Reshaping a nanobody against a histidine phosphatase family protein

The target is a histidine phosphatase family protein from Actinomycetota: MIYLIRHASAGDRYRWDGDDVDRPLDDRGQQQAADLAEALGGQPITQVLSSRAVRCQETVGQLANQLGLTIGVEPDLFEGAHQSATALVKNLAVDQNHQVVLCSHGDVIPEVLRDLIMGGLKISGGRGCAKASLWALSPTKGQLIAGHYYATAAEFQV

The starting binder is a nanobody: QVQLQESGGGLVQPGGSLRLSCSASGSISSFNYMGWYRQALGKQRELVANIYRSGSTHYIDSVKGRFTISRDNAKNMVYLQMNSLKPEDTAVYFCNALRAYSGRGYRTVNYWGQGTQVTVSS

Folding the sequences together gives this model.
């Protein structure tokens, strides 16, 4: 199982005075991160990977801590890296004993889903990329054949 | 690179209070957040409280109104004041922190201490 998460709410980019990569979650985003940890904390997750953006790392931080996992900062999940991100997701699907959380961006995740759908992925739950949403991607024999969209953590069901 | 050390655990009767402390080996003002987790015997580790760089706090429902998280940036300390303790609060309590990495390559960004035991016994 691969969970592909868009970072949670991080306020208005144009009101942030620092480097965009350093823009943190806002209060809504902090609650969304907590909701994600509650929703996914019961899953047998073995790895948490994040974009280098602070908002991505904060989105999955509580989940990683709750599971006793380190967060790996993965360059292939950063903005503009959608081709590399698709390759990363496909490579992670090969290991059937491995459940992975990936946190990325609104310009990456839709392109990854487009590539996977063109490769035969069947989707359910709609087609979106809301902040703090998740795609649950189901591998079979190392191939991604099914994906389900959850617009919020509260909608997540095993 | 970052070391967290908890103290202040112990045995207390129901209705009692304890204050947990967490010292950090570096400046805590650089952390995006710090917090407390707990793990009861035979259970998964759960969040208790977070305090964010902005000063915003978050608590799980079972501790709201009883527990207070705070920090002292000058002393590099985070505290958890636990009041009106109940037997179900019995657990090992872990301090944690996140310091985001915005560079290239792989790096551990979340840190946690070794834990301190809190036992609430009637």
């Amino acid at each position: 199982m691969i969970y592909l998460i868009r970072h949670a709410s991080a306020g208005d980019r144009y009101r942030w005075d620092g480097d965009d990569v350093d823009r943190p979650l806002d209060d809504r985003g902090q609650q969304q991160a907590a909701d994600l940890a509650e929703a996914l904390g019961g899953q047998p997750i073995t790895q948490v990977l994040s974009s280098r953006a602070v908002r991505c790392q904060e989105t999955v931080g509580q989940l990683a801590n709750q599971l006793g996992l380190t967060i790996g900062v993965e360059p292939d999940l950063f903005e503009g890296a959608h081709q590399s991100a698709t390759a990363l997701v496909k490579n992670l699907a090969v290991d059937q004993n491995h459940q992975v959380v990936l946190c990325s961006h609104g310009d990456v995740i839709p392109e990854v889903l487009r590539d996977l759908i063109m490769g035969g992925l069947k989707i359910s739950g709609g087609r979106g990329c809301a902040k703090a949403s998740l795609w649950a991607l189901s591998p079979t024999k190392g191939q991604l054949i099914a994906g389900h969209y959850y617009a919020t953590a509260a909608e997540f069901q095993v | 690179q970052v070391q967290l050390q908890e103290s202040g655990g112990g045995l207390v009767q129901p209705g009692g209070s304890l204050r947990l402390s967490c010292s950090a080996s570096g400046s805590i003002s650089s952390f995006n957040y710090m917090g407390w987790y707990r793990q009861a015997l035979g259970k998964q580790r759960e969040l208790v409280a977070n305090i964010y760089r902005s000063g915003s706090t978050h608590y799980i429902d079972s501790v709201k109104g009883r527990f207070t998280i705070s920090r002292d940036n000058a002393k590099n300390m985070v505290y958890l004041q636990m009041n009106s303790l109940k037997p179900e609060d019995t657990a090992v309590y872990f301090c944690n922190a996140l310091r985001a990495y915005s560079g290239r390559g792989y790096r551990t960004v979340n840190y946690w201490g070794q834990g301190t035991q809190v036992t609430v016994s009637s």

Residues are numbered sequentially along each chain, without an antibody scheme. All structures and binding effects here are computed, not measured.

The site is largely helical and polar, including target Q30, Q57, E58, Q62 and N65, with loops contributing R52 and the stretch from L69 to V73. The nanobody meets it with its three CDR loops and part of its framework.

Would changing Y to D at position 101 strengthen the binder's grip? No, the predicted grip is far weaker. This CDR3 tyrosine rests against target V73, and its backbone hydrogen-bonds to target Q57. Aspartate offers a charge in place of that ring, plausibly a poor match for valine, though the mutant has no reliable pose.

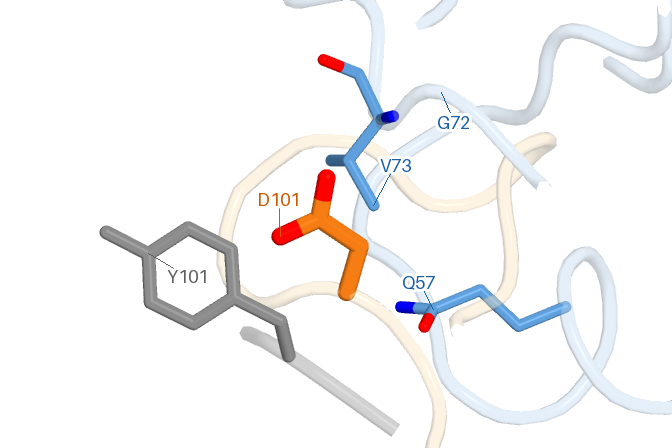
Y to D at binder position 101, overlaid on the earlier pose, with the old side chain gray, the new one orange, and target Q57, G72 and V73 blue. In every panel, a dashed line is a polar contact in that particular model; only those that persist from model to model count as bonds in the text.

Does binding rise after changing N to L at position 96? No, it is predicted to fall sharply. Binder N96 only grazes target N65, and the mutant cannot be placed with confidence, so the contacts leave this loss unexplained.

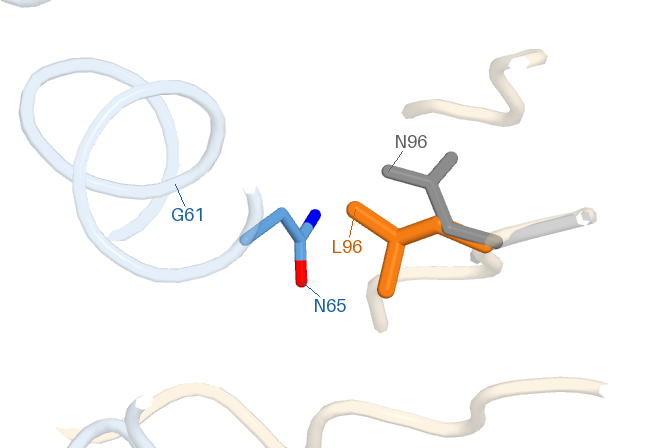
N to L at binder position 96, overlaid on the earlier pose near target G61 and N65.

If I change Y to K at position 101, does binding go down? Yes, modelled binding drops steeply, and no clear pose emerges. A flexible, charged lysine probably cannot replace the flat ring against target V73.

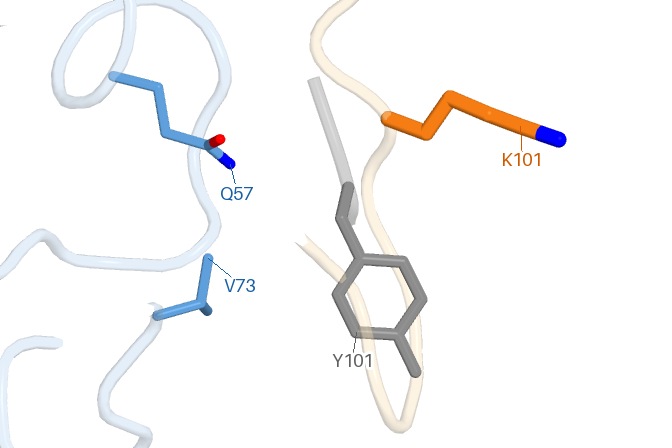
Y to K at binder position 101, beside target Q57 and V73.

Would changing Y to S at position 52 tighten the grip? No, the computed grip is much looser. This CDR2 ring lies against target Q30. Serine is probably too small to cover that surface, although the mutant's placement is uncertain.

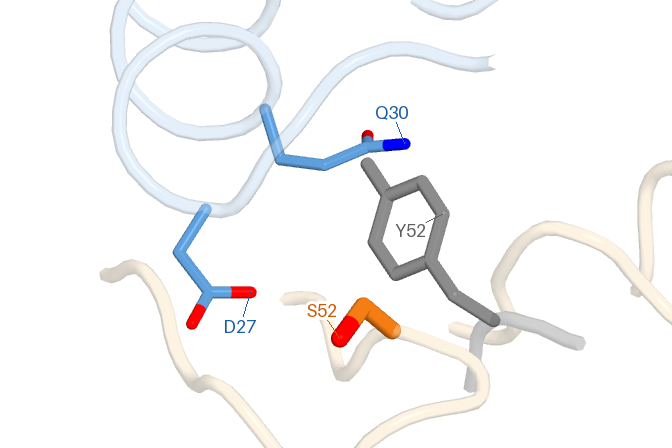
Y to S at binder position 52, near target D27 and Q30.

Does binding rise with S to M at position 102 and T to I at position 108? No, predicted binding falls a long way. Binder S102 touches target V21 and bonds through its backbone to target R52, while binder T108 meets target T70. Both replacements are larger and greasier, but without a dependable pose or separate mutants, neither can take the blame.

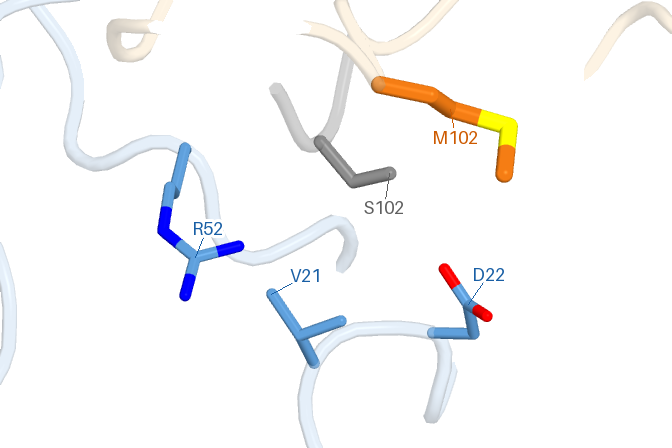
S to M at binder position 102, overlaid on the earlier pose near target V21, D22 and R52.

If I change Y to R at position 101, does binding drop? Yes, it is predicted to drop, though less severely than with aspartate or lysine. Arginine's flat end might partly mimic the ring beside target V73, but the pose is too uncertain to tell.

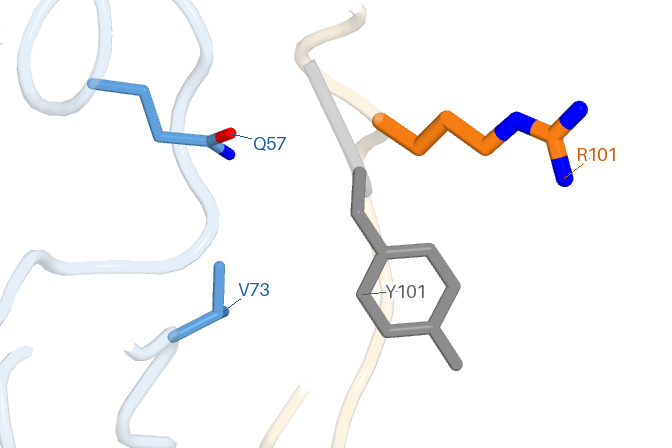
Y to R at binder position 101, beside target Q57 and V73.

Would changing Y to Q at position 52 strengthen the grip? No, the modelled grip weakens greatly, with no settled pose. Glutamine is longer than serine yet also fares badly, suggesting that the aromatic face is what suits target Q30.

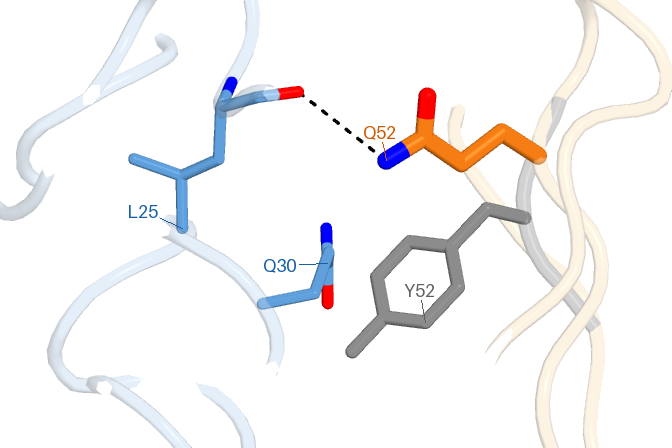
Y to Q at binder position 52, near target L25 and Q30.

Does binding rise with A to H at position 100 and G to D at position 103? No, computed binding falls heavily. Binder A100 nestles against target V54 and Q57, while binder G103 brushes target R52. Histidine may crowd the contact, or aspartate may restrict the loop, but no trustworthy pose settles the matter.

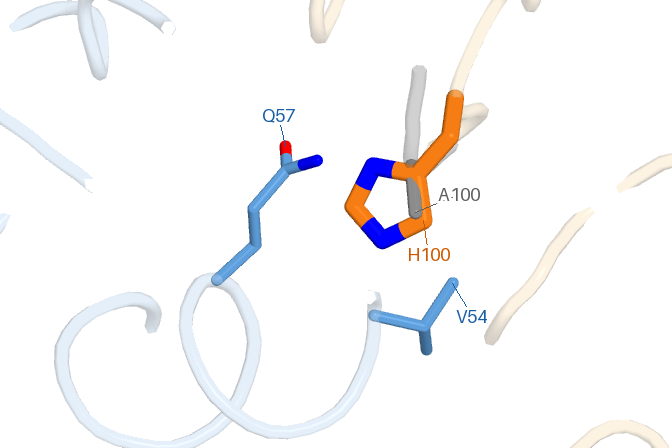
A to H at binder position 100, beside target V54 and Q57.

If I change H to Y at position 58, does binding go down? No, predicted binding goes up. This CDR2 histidine scarcely reaches target Q31, whereas tyrosine sits against target A34. The larger ring probably covers alanine's methyl group well. This mutant replaces the starting binder as the best design so far.

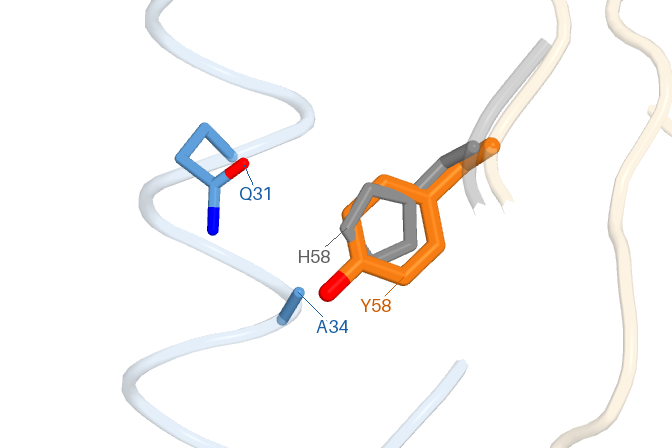
H to Y at binder position 58, beside target Q31 and A34.

Would N to Y at position 96 and T to H at position 108 strengthen the grip? No, the expected grip is far weaker. In the best design so far, binder N96 hydrogen-bonds to target N65, and binder T108 skims target I71. Losing that bond or adding bulk could be responsible, but the new pose is unresolved.

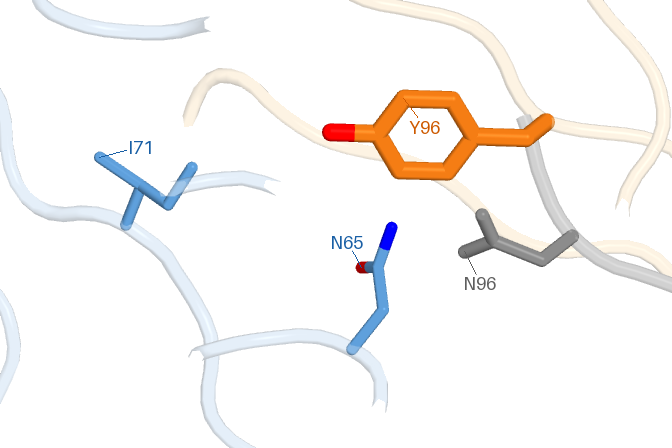
N to Y at binder position 96, with target N65 and I71.

Does binding rise after changing Y to L at position 33? Yes, it is predicted to rise. This CDR1 tyrosine only brushes target G61, Q62 and N65, and leucine makes no lasting contact. Elsewhere, binder N96 settles against target N65, while binder Y37 and Q44 lose hydrogen bonds to target N65 and the G41 backbone, respectively. The contacts do not readily explain the gain, but L33 is carried forward.

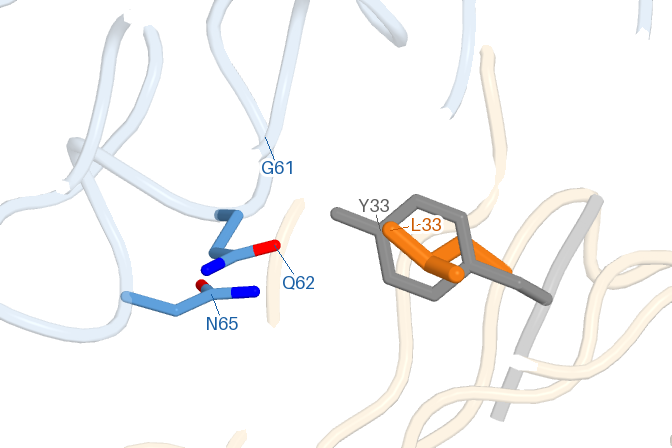
Y to L at binder position 33, near target G61, Q62 and N65.

If I change N to W at position 110, does binding go down? Yes, modelled binding plunges. Binder N110 hydrogen-bonds to target N65 and the backbone of target L69 and I71. Tryptophan, lacking the amide, keeps only packing against I71. The binder shifts, and new hydrogen bonds from its Y37, Y52 and T108 apparently cannot offset this loss and the contacts shed elsewhere.

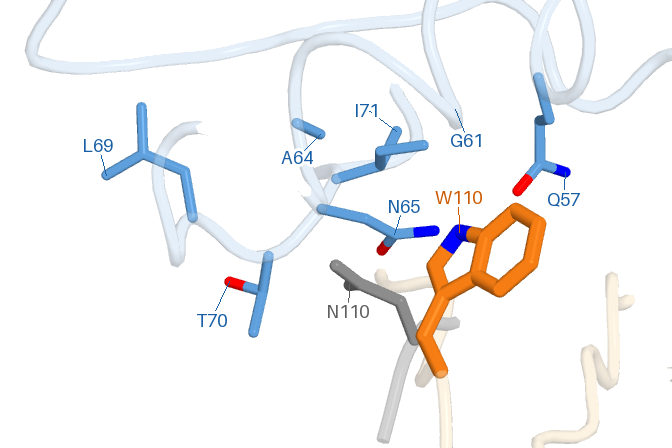
N to W at binder position 110, near target N65, L69, T70 and I71.

Would Y to W at position 58 and S to R at position 102 tighten the grip? No, the predicted grip is much weaker. Binder Y58 covers target A34, and binder S102 now also hydrogen-bonds to target D22. Arginine might suit that acid, but it is bulky and could repel target R52. With no reliable pose, tryptophan remains a suspect too.

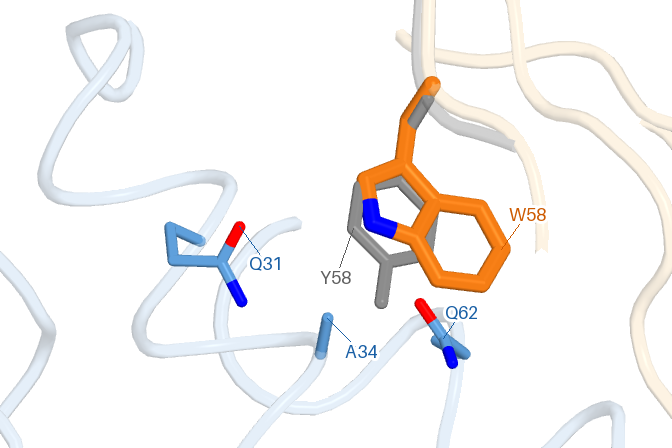
Y to W at binder position 58, overlaid on the earlier pose near target Q31, A34 and Q62.

Does binding rise with V to G at position 109 and N to Q at position 110? Yes, computed binding rises. Glycine gives up valine's packing and backbone bond with target I71, while glutamine preserves the hydrogen bonds to target N65, L69 and I71. Binder Y37 regains its bond to target N65, and binder Y58 and L98 gain contact with target Q31 and G61, respectively. Glycine's flexibility may accommodate the longer amide, though neither change is tested alone. Both are kept.

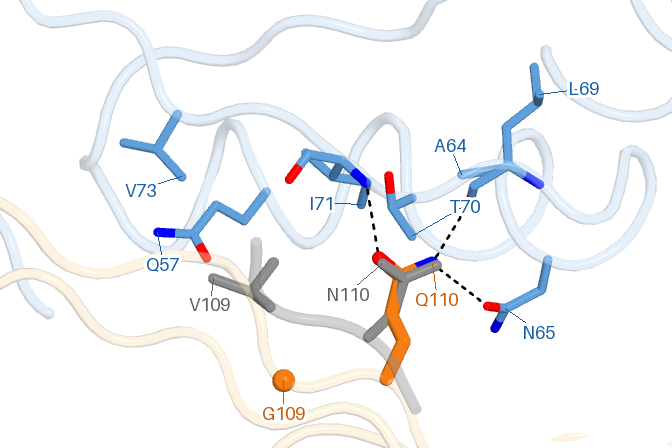
V to G at binder position 109 and N to Q at 110, near target N65, L69 and I71.

If I change N to D at position 96, does binding drop? Yes, it is predicted to drop sharply, and the pose becomes uncertain. Binder N96 hydrogen-bonds to target N65. Aspartate has nearly the same shape, so its charge or missing side-chain donor is the likely problem.

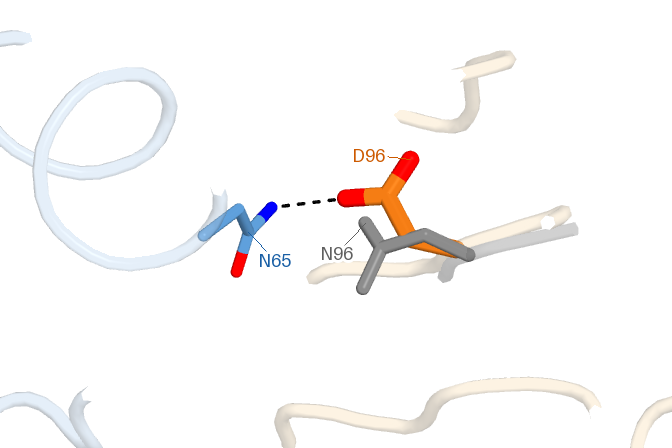
N to D at binder position 96, beside target N65.

Would A to L at position 100 and Y to L at position 101 strengthen the grip? No, the modelled grip is far weaker. Binder L100 adds contact with target E58, but L101 loses the backbone bond to target Q57. Binder N32, S102 and Q110 also lose interactions, hinting that the pair unseats the loop.

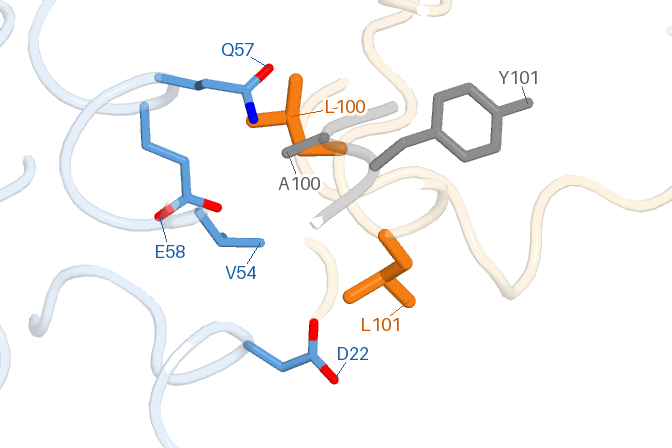
A to L at binder position 100 and Y to L at 101, near target V54, Q57 and E58.

Does binding rise after changing S to T at position 102? No, predicted binding stays about flat. Threonine keeps the contacts with target V21 and R52 but loses the bond to D22, and some packing rearranges elsewhere. A similar small side chain seems tolerated, and serine stays.

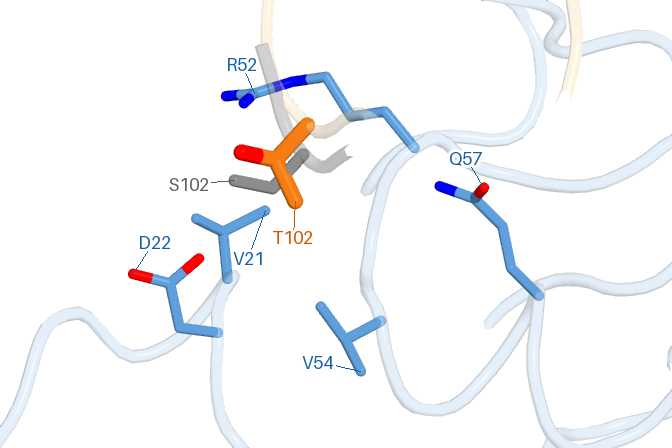
S to T at binder position 102, near target V21, D22 and R52.

If I introduce S to G at position 56 and Y to F at position 58, does binding go down? No, it is expected to hold roughly steady. Glycine loses serine's hydrogen bond to target D27, while phenylalanine still lies against target Q31 and A34, suggesting that the ring matters more than its hydroxyl. Neither change is kept.

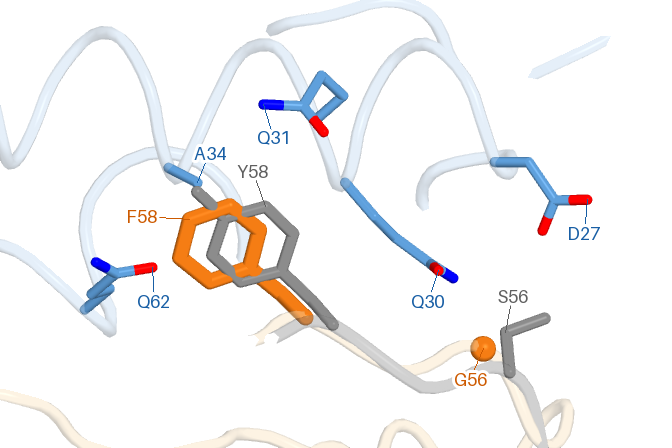
S to G at binder position 56 and Y to F at 58, near target D27, Q31 and A34.

The best design overall carries Y to L at position 33, H to Y at 58, V to G at 109 and N to Q at 110, and is predicted to bind far better than the starting nanobody.

Its sequence is: QVQLQESGGGLVQPGGSLRLSCSASGSISSFNLMGWYRQALGKQRELVANIYRSGSTYYIDSVKGRFTISRDNAKNMVYLQMNSLKPEDTAVYFCNALRAYSGRGYRTGQYWGQGTQVTVSS

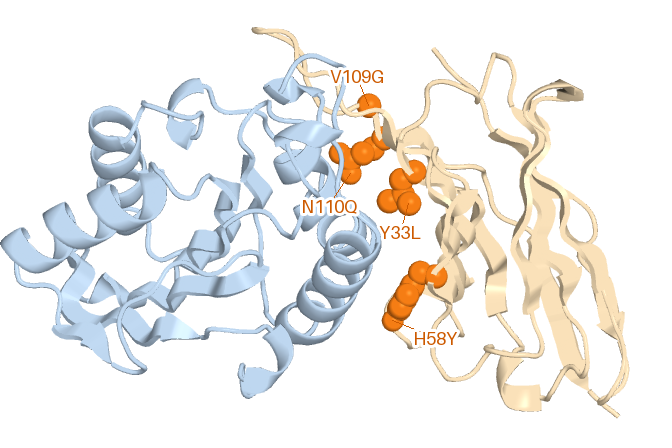
The final complex, with the target pale blue, the binder pale orange, and side chains that differ from the start as orange spheres.

For this target, the predictions favor amides facing the polar patch around target N65. That means asparagine at binder position 96, and an amide at 110 that also reaches the backbone of target L69 and I71, best as glutamine paired with glycine at 109. They also favor aromatic rings on the binder: tyrosine at 52 against target Q30, tyrosine or perhaps phenylalanine at 58 against target Q31 and A34, and tyrosine at 101.

Small side chains look safest at binder positions 100 and 102, although the evidence against bulk comes from paired changes, and position 33 needs no direct contact. The predictions argue against charge at 101, serine or glutamine at 52, and giving up the amide at 96 or 110.